# Tuning a nanobody against TusB

The target is TusB, a subunit of a sulfurtransferase complex from Gammaproteobacteria. The site addressed here combines helical surface with neighbouring loops, and the binder is a 118-residue nanobody.

Target sequence: MDNATLHLVQQSASASSALRDCLASCQPADPIVLMHDAVYAALYKPADNEFYALRPDLEERGLLDRIDKAIHVIDYPDLVALSDRYRHNLSWF

Starting nanobody: QVQLQESGGGLVQPGGSLRLSCAASGSTISRNIVGWYRQVPGKERELVATIFPDGFTNFADSARGRFTISRGNAKNTVYLQMNNLKPEDTAVYYCWSYDEDLGEPGTWGQGTQVTVSS

Numbering runs sequentially along each chain, not by an antibody scheme. Every structure and every verdict on binding here is computed, with nothing measured in the laboratory.

In the starting model, the nanobody's CDR2 lies against the target helix bearing Leu19, Arg20, Leu23 and Ala24. CDR3 reaches the target's Ser12 to Ser14 loop and its helical Leu43 and Tyr44. CDR1 also touches Tyr44, while the framework meets the target from Tyr44 to Asp48. Each candidate is made from the template, meaning the best design so far, and compared with it.

## 1. Y98L + P105L

With Y98L + P105L, the predicted interaction is essentially undisturbed. In CDR3, Leu98 packs against the target's Leu43 and Tyr44 as tyrosine did, and Leu105 rests on target Arg66, which proline only grazed. Small gains and losses elsewhere may cancel out. The template stays unchanged.

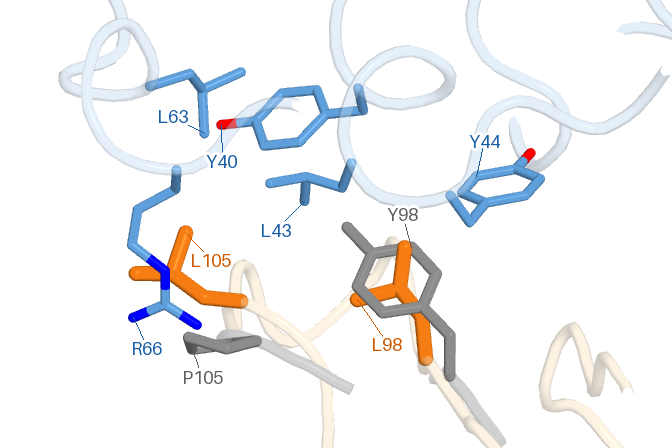
Y98L + P105L near target Leu43, Tyr44 and Arg66, with old side chains gray, new ones orange and target residues blue. Throughout, dashed lines are the polar contacts of just the one model drawn; the discussion ignores those that don't recur across predictions.

## 2. D54V + D101K

If the binder undergoes D54V + D101K, its complex is predicted to form far less readily. Valine cannot keep the salt bridge from CDR2's Asp54 to target Arg20, and Lys101 reverses a CDR3 charge at the edge of target Ser14. No reliable pose emerges, so neither mutation can be singled out.

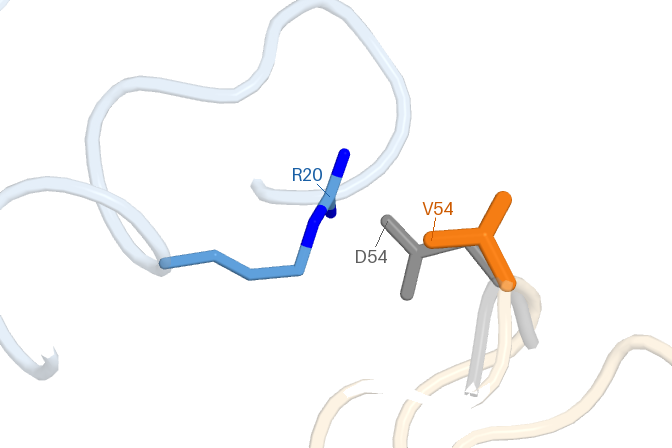
D54V beside target Arg20, overlaid on the template's pose.

## 3. F52K + N58G

The F52K + N58G variant is expected to bind much worse, and the model cannot place it confidently. In the template's CDR2, Phe52 covers the target's Ala13, Leu19, Arg20 and Leu23, while Asn58 hydrogen-bonds to the backbone of target Pro46. Lysine would bring positive charge to a largely nonpolar patch beside an arginine, and glycine has no side chain to make the bond.

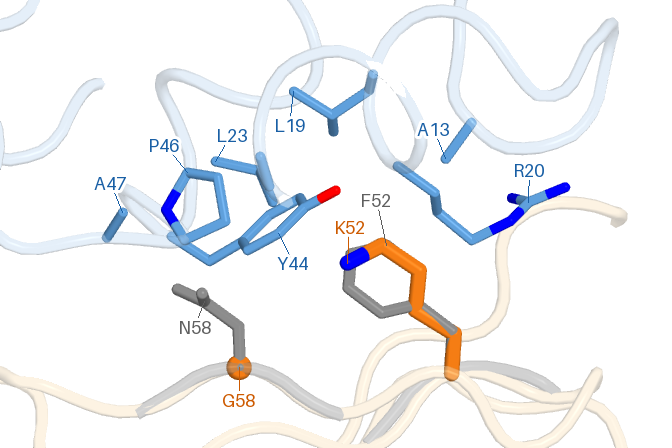
F52K + N58G near target Leu19, Arg20, Leu23 and Pro46, overlaid on the template's pose.

## 4. F56W + Y98E

Engineered into the template, F56W + Y98E loosens predicted binding and leaves the pose uncertain. CDR2's Phe56 lies on the target's Arg20, Leu23 and Ala24, where tryptophan may be too bulky. Glu98 would offer a charge to target Leu43 and Tyr44, where both tyrosine and leucine could pack.

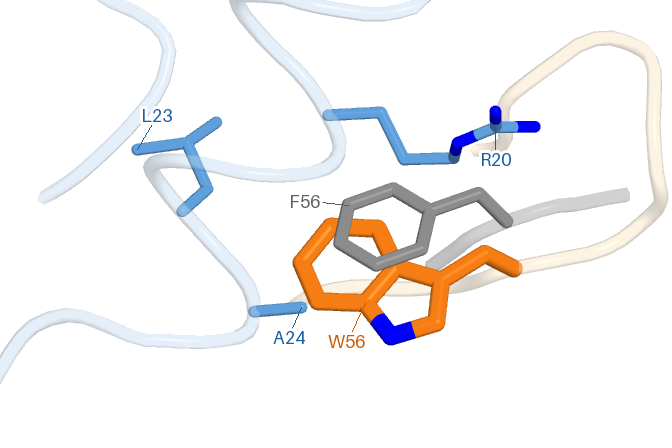
F56W with target Arg20, Leu23 and Ala24.

## 5. I33N + D54A + Y98R

Due to I33N + D54A + Y98R, the modelled interaction is severely undermined, with no dependable pose. Ile33 in CDR1 and Tyr98 in CDR3 both pack on target Tyr44, and their replacements are much more polar. Ala54 also gives up the salt bridge to target Arg20. Any of these changes could be responsible.

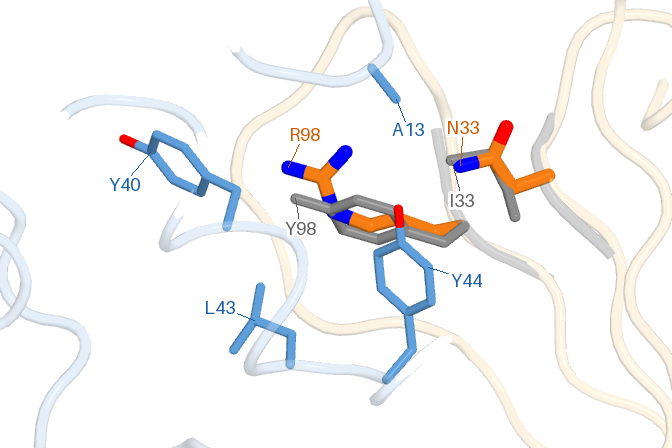
I33N + Y98R near target Leu43 and Tyr44, overlaid on the template's pose.

## 6. F52W + D54Y

With F52W + D54Y, the complex is expected to form much less readily, and its arrangement is unresolved. Two larger rings could crowd CDR2 against the target helix. Tyrosine can stack on an arginine, but it cannot supply the negative charge that Asp54 presents to target Arg20.

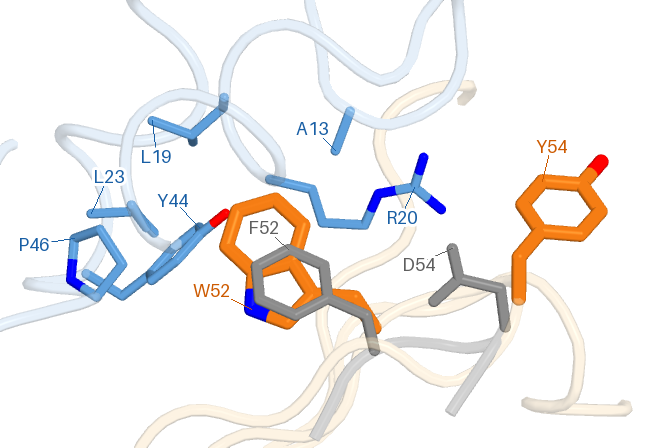
F52W + D54Y with target Ala13, Leu19, Arg20 and Leu23.

## 7. D54T + F56W

The D54T + F56W variant binds far worse in the prediction, again without a trustworthy pose. Threonine is small and polar but uncharged, so it too forfeits the salt bridge to target Arg20. Trp56 may add crowding over target Leu23 and Ala24.

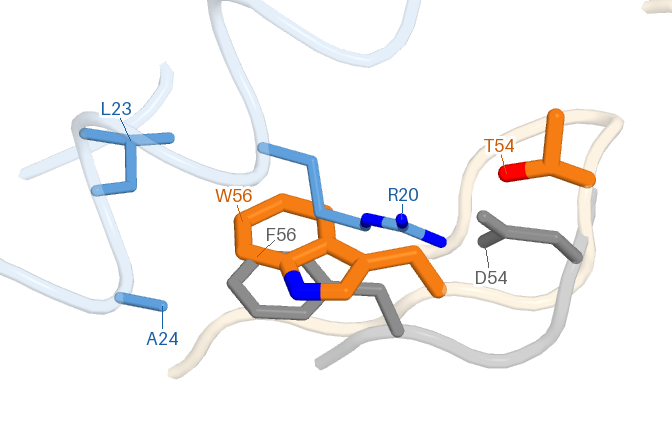
D54T + F56W with target Arg20, Leu23 and Ala24.

## 8. T50F + P105F

Built into the template, T50F + P105F tightens predicted binding. In CDR2, Phe50 packs on target Pro46, which threonine hardly reached. In CDR3, Phe105 spreads over the target's Leu43, Leu63 and Arg66, a nonpolar surface that proline left mostly unused.

The binder's framework Glu44 also gains a salt bridge to target Lys69, and its Asp101 a hydrogen bond to target Ser14, although its Asp61 leaves target Pro28. Added packing plausibly explains the gain, and this candidate becomes the template.

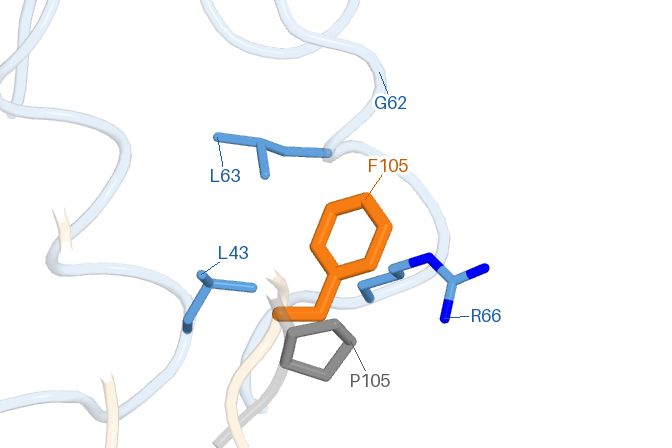
P105F with target Leu43, Leu63 and Arg66.

## 9. F50Y + F52I + N58V

Due to F50Y + F52I + N58V, the predicted interaction is greatly weakened, and no convincing pose remains. Tyr50 adds a hydroxyl near target Pro46, and Ile52 removes the flat ring that lay on target Leu19 and Arg20. Val58 cannot reproduce asparagine's hydrogen bond to the Pro46 backbone.

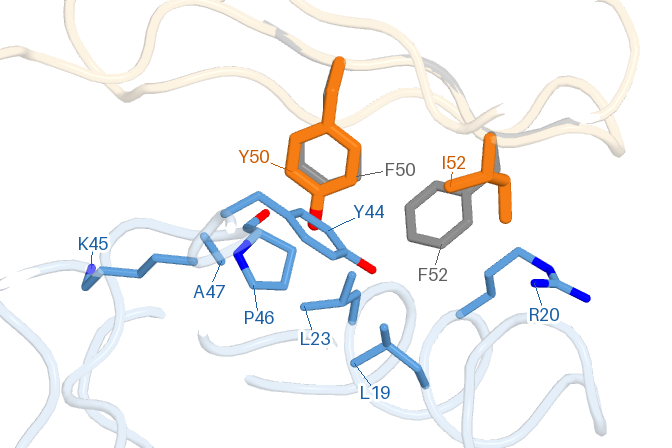
F50Y + F52I near target Leu19, Arg20 and Pro46, overlaid on the template's pose.

## 10. F56L + F105L

If the binder takes on F56L + F105L, its complex is predicted to form far less readily, with no settled pose. Both positions stay hydrophobic but lose their rings, Phe56 over target Arg20, Leu23 and Ala24, and Phe105 over target Leu43, Leu63 and Arg66. Since Leu105 was tolerated in candidate 1, position 56 is the likelier cause, though this is unproven.

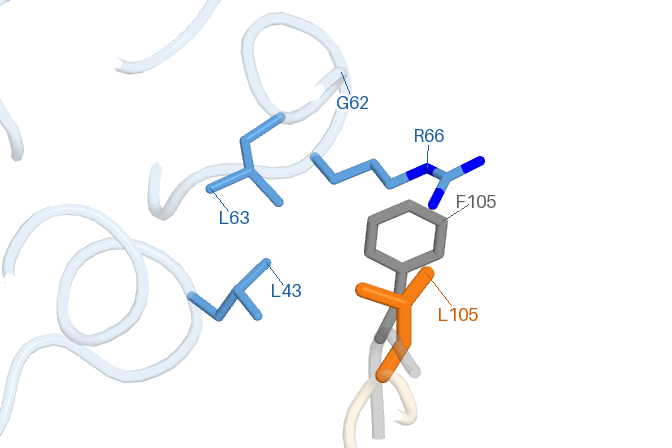
F105L with target Leu43, Leu63 and Arg66.

## 11. F50I + F105S

The F50I + F105S variant is predicted to bind much better. Ile50 keeps the contact with target Pro46 and adds target Tyr44, suggesting that a branched side chain fits here better than a ring. Ser105 trades phenylalanine's packing for a hydrogen bond to target Arg66. Their contributions cannot be separated, and both enter the new template.

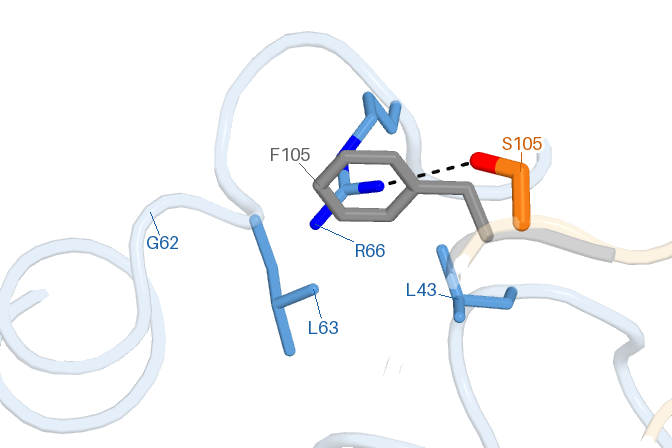
F105S with target Leu43, Leu63 and Arg66.

## 12. F52L + D54N + E100G

Introduced into the template, F52L + D54N + E100G sharply loosens predicted binding and yields no credible pose. CDR3's Glu100 hydrogen-bonds to target Ser12 and Ser14 and to the backbone of Ala13 and Ser14, a network that glycine cannot sustain. Meanwhile, Leu52 offers the target helix less surface, and Asn54 keeps aspartate's shape without its charge.

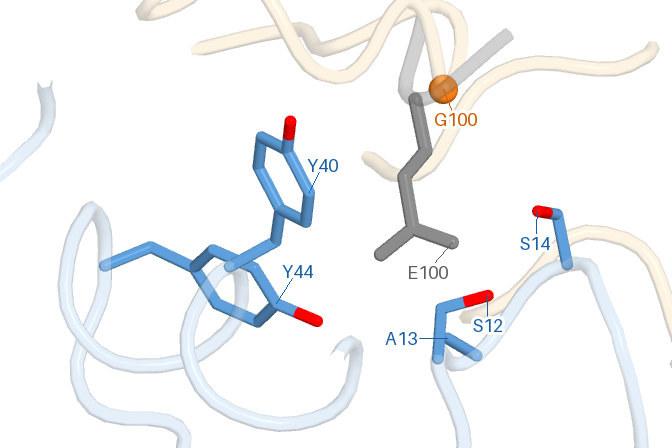
E100G near target Ser12, Ala13 and Ser14, overlaid on the template's pose.

## 13. F52L + G103R

Due to F52L + G103R, the computed interaction is badly undermined, and the nanobody adopts a different pose. Leu52 only brushes target Ala13 and Tyr44, losing the helix that phenylalanine covered. In CDR3, Gly103 just skirted target Arg66, whereas Arg103 forms salt bridges with target Asp37 and Glu60, close to the like-charged target Arg61. New salt bridges need not compensate for lost packing.

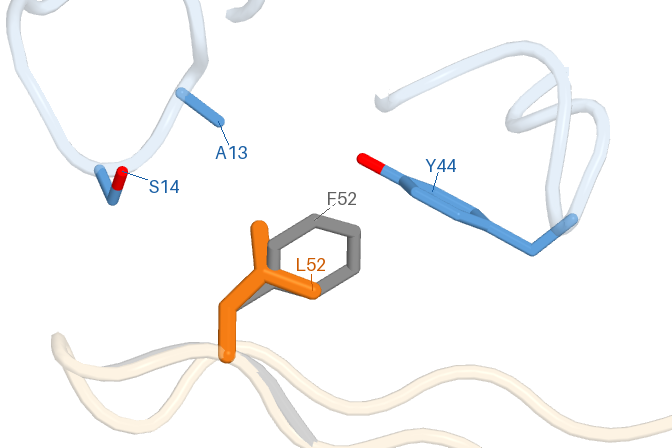
F52L near target Ala13, Ser14 and Tyr44, with the template binder overlaid on the candidate's pose.

## 14. F52Y + E100R

With F52Y + E100R, the complex is expected to form much less readily, and the model finds no firm placement. Tyr52 brings a hydroxyl to the mostly nonpolar patch around target Leu19. Arg100 puts a long, positive hydrogen-bond donor where glutamate accepted bonds from the target's serine loop, probably a poor match.

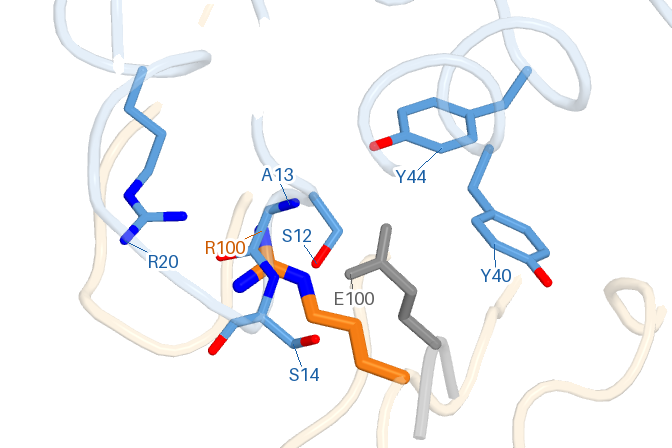
E100R near target Ser12, Ala13 and Ser14, overlaid on the template's pose.

## 15. I33T + F52W

The I33T + F52W variant is predicted to bind far worse. Trp52 touches the same target residues as phenylalanine, but Thr33 loses isoleucine's hold on target Tyr44. The binder's Glu100 also lets go of target Ser12 and the Ser14 backbone. Either the smaller residue or the larger ring might shift the fit enough to disturb that network.

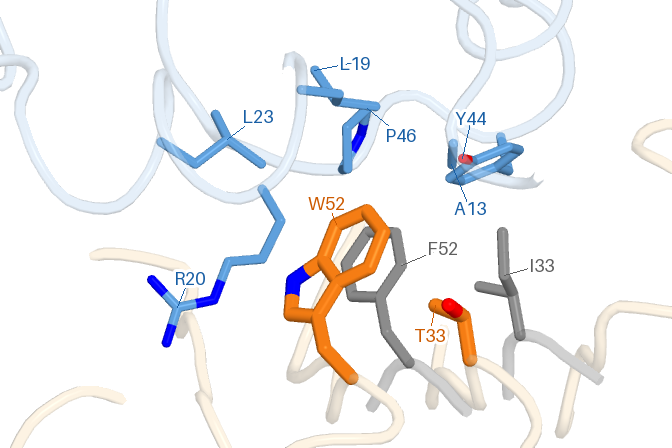
I33T + F52W with target Ala13, Leu19, Arg20, Leu23 and Tyr44.

## 16. N58E + W96L + E100T

Engineered into the template, N58E + W96L + E100T greatly loosens predicted binding, leaving the pose in doubt. Glu58 lacks asparagine's ability to donate a hydrogen bond to the backbone of target Pro46. In CDR3, Leu96 replaces a broad ring lying on target Tyr44, and Thr100 is probably too short to span the target's serine loop.

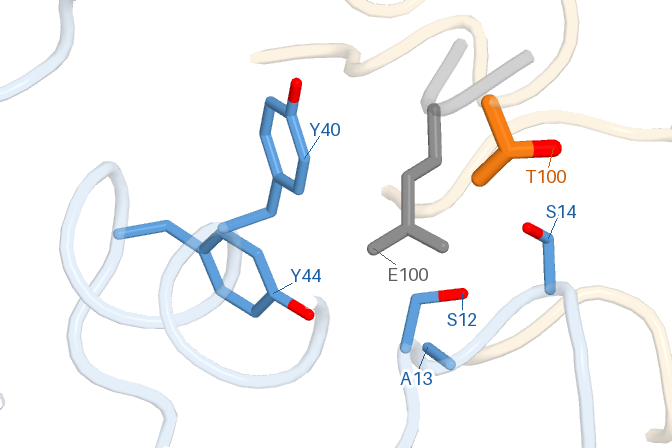
E100T near target Ser12, Ala13 and Ser14, overlaid on the template's pose.

## 17. F52L + F56L

Due to F52L + F56L, the predicted interaction is heavily undermined, and no reliable pose is found. The two CDR2 phenylalanines jointly cover target Arg20 and Leu23. Leucines preserve their nonpolar character, so the loss suggests that size or ring shape matters at one or both positions.

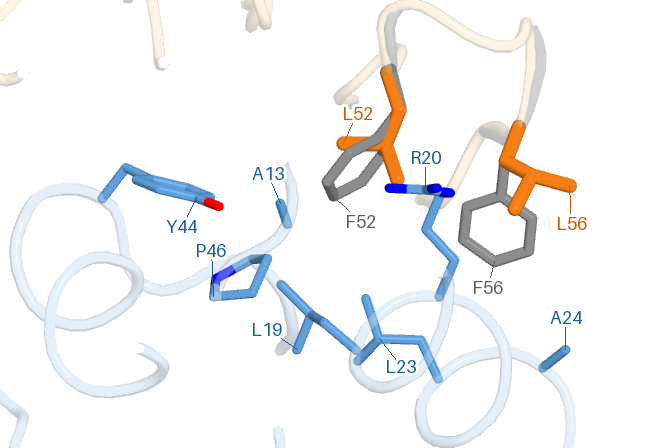
F52L + F56L near target Leu19, Arg20, Leu23 and Ala24, overlaid on the template's pose.

## 18. I50T + S105L

If the binder undergoes I50T + S105L, its complex is predicted to form far less readily. Thr50 loses target Tyr44 and hardly reaches Pro46. Leu105 exchanges serine's hydrogen bond for packing on target Leu43 and Arg66, and the binder's Trp96 gains contact with Leu43. That extra packing appears unable to offset the losses, which fits an important role for Ile50 without isolating it.

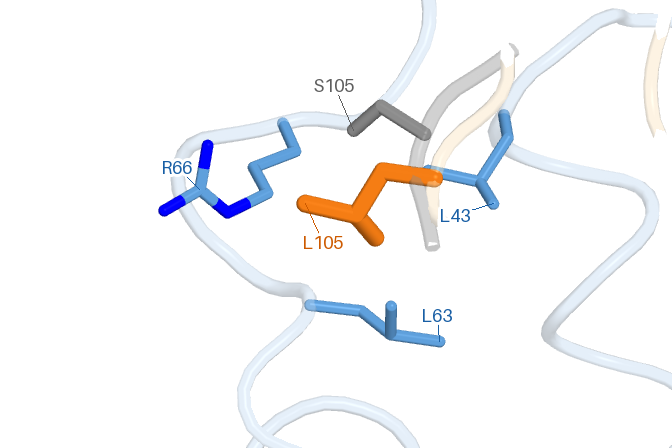
S105L with target Leu43, Leu63 and Arg66.

## 19. N32D + E104D + S105F

The N32D + E104D + S105F variant is predicted to bind better. Phe105 gives up the hydrogen bond to target Arg66 and packs across Leu43, Leu63 and Arg66, now with Ile50 present in the binder. CDR1 position 32 makes no steady contact before or after. CDR3's Asp104 grazes target Leu43, where glutamate grazed Arg66 as well, and the binder's Glu100 loses its packing on target Ala13.

The ring is the most visible explanation, although the aspartates may contribute indirectly. All three mutations are kept.

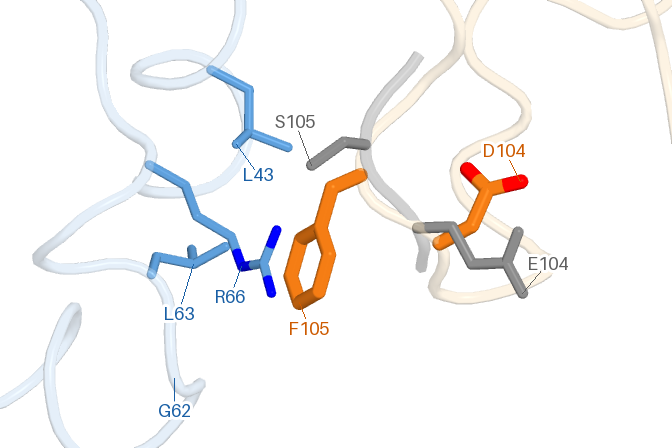
E104D + S105F with target Leu43, Leu63 and Arg66.

## What the target wants from a binder

Candidate 19 is the best design overall. It carries N32D + T50I + E104D + P105F relative to the start, with far stronger predicted binding and a confidently modelled interface.

Final nanobody: QVQLQESGGGLVQPGGSLRLSCAASGSTISRDIVGWYRQVPGKERELVAIIFPDGFTNFADSARGRFTISRGNAKNTVYLQMNNLKPEDTAVYYCWSYDEDLGDFGTWGQGTQVTVSS

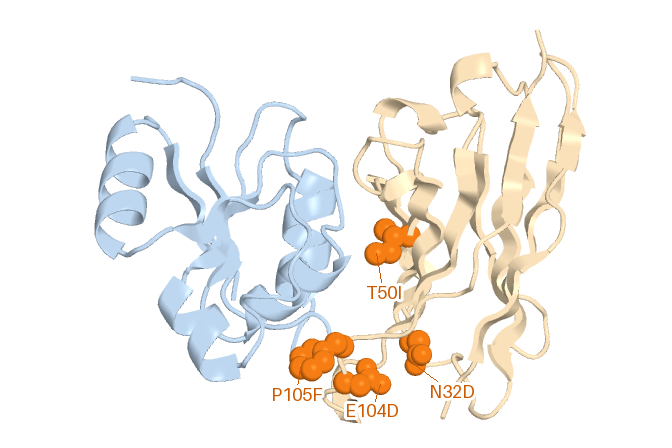
The final complex, with the target pale blue, the binder pale orange and side chains that differ from the start as orange spheres.

The predictions favor phenylalanines at binder positions 52 and 56 over the target helix around Leu23, with Asp54 pairing with target Arg20. Around target Leu43, Tyr44 and Pro46, they favor nonpolar packing from the binder's Ile33, Ile50, Trp96 and Tyr98, though leucine appears tolerable at 98. At binder position 105, the best design lays phenylalanine across target Leu43, Leu63 and Arg66, while a hydrogen-bonding serine also works well alongside Ile50.

Polar contacts complete the modelled interface. The binder's Glu100 and Asp101 engage the target's serine loop, its Asn58 and Tyr37 bond to the backbone of target Pro46 and Tyr44 respectively, and its Glu44 pairs with target Lys69.

The predictions argue against removing the acids at 54 and 100, replacing Asn58, altering the rings at 52 and 56, or putting polar or charged residues at 33 and 98. Every candidate changes several positions at once, so these preferences are inferences from combinations.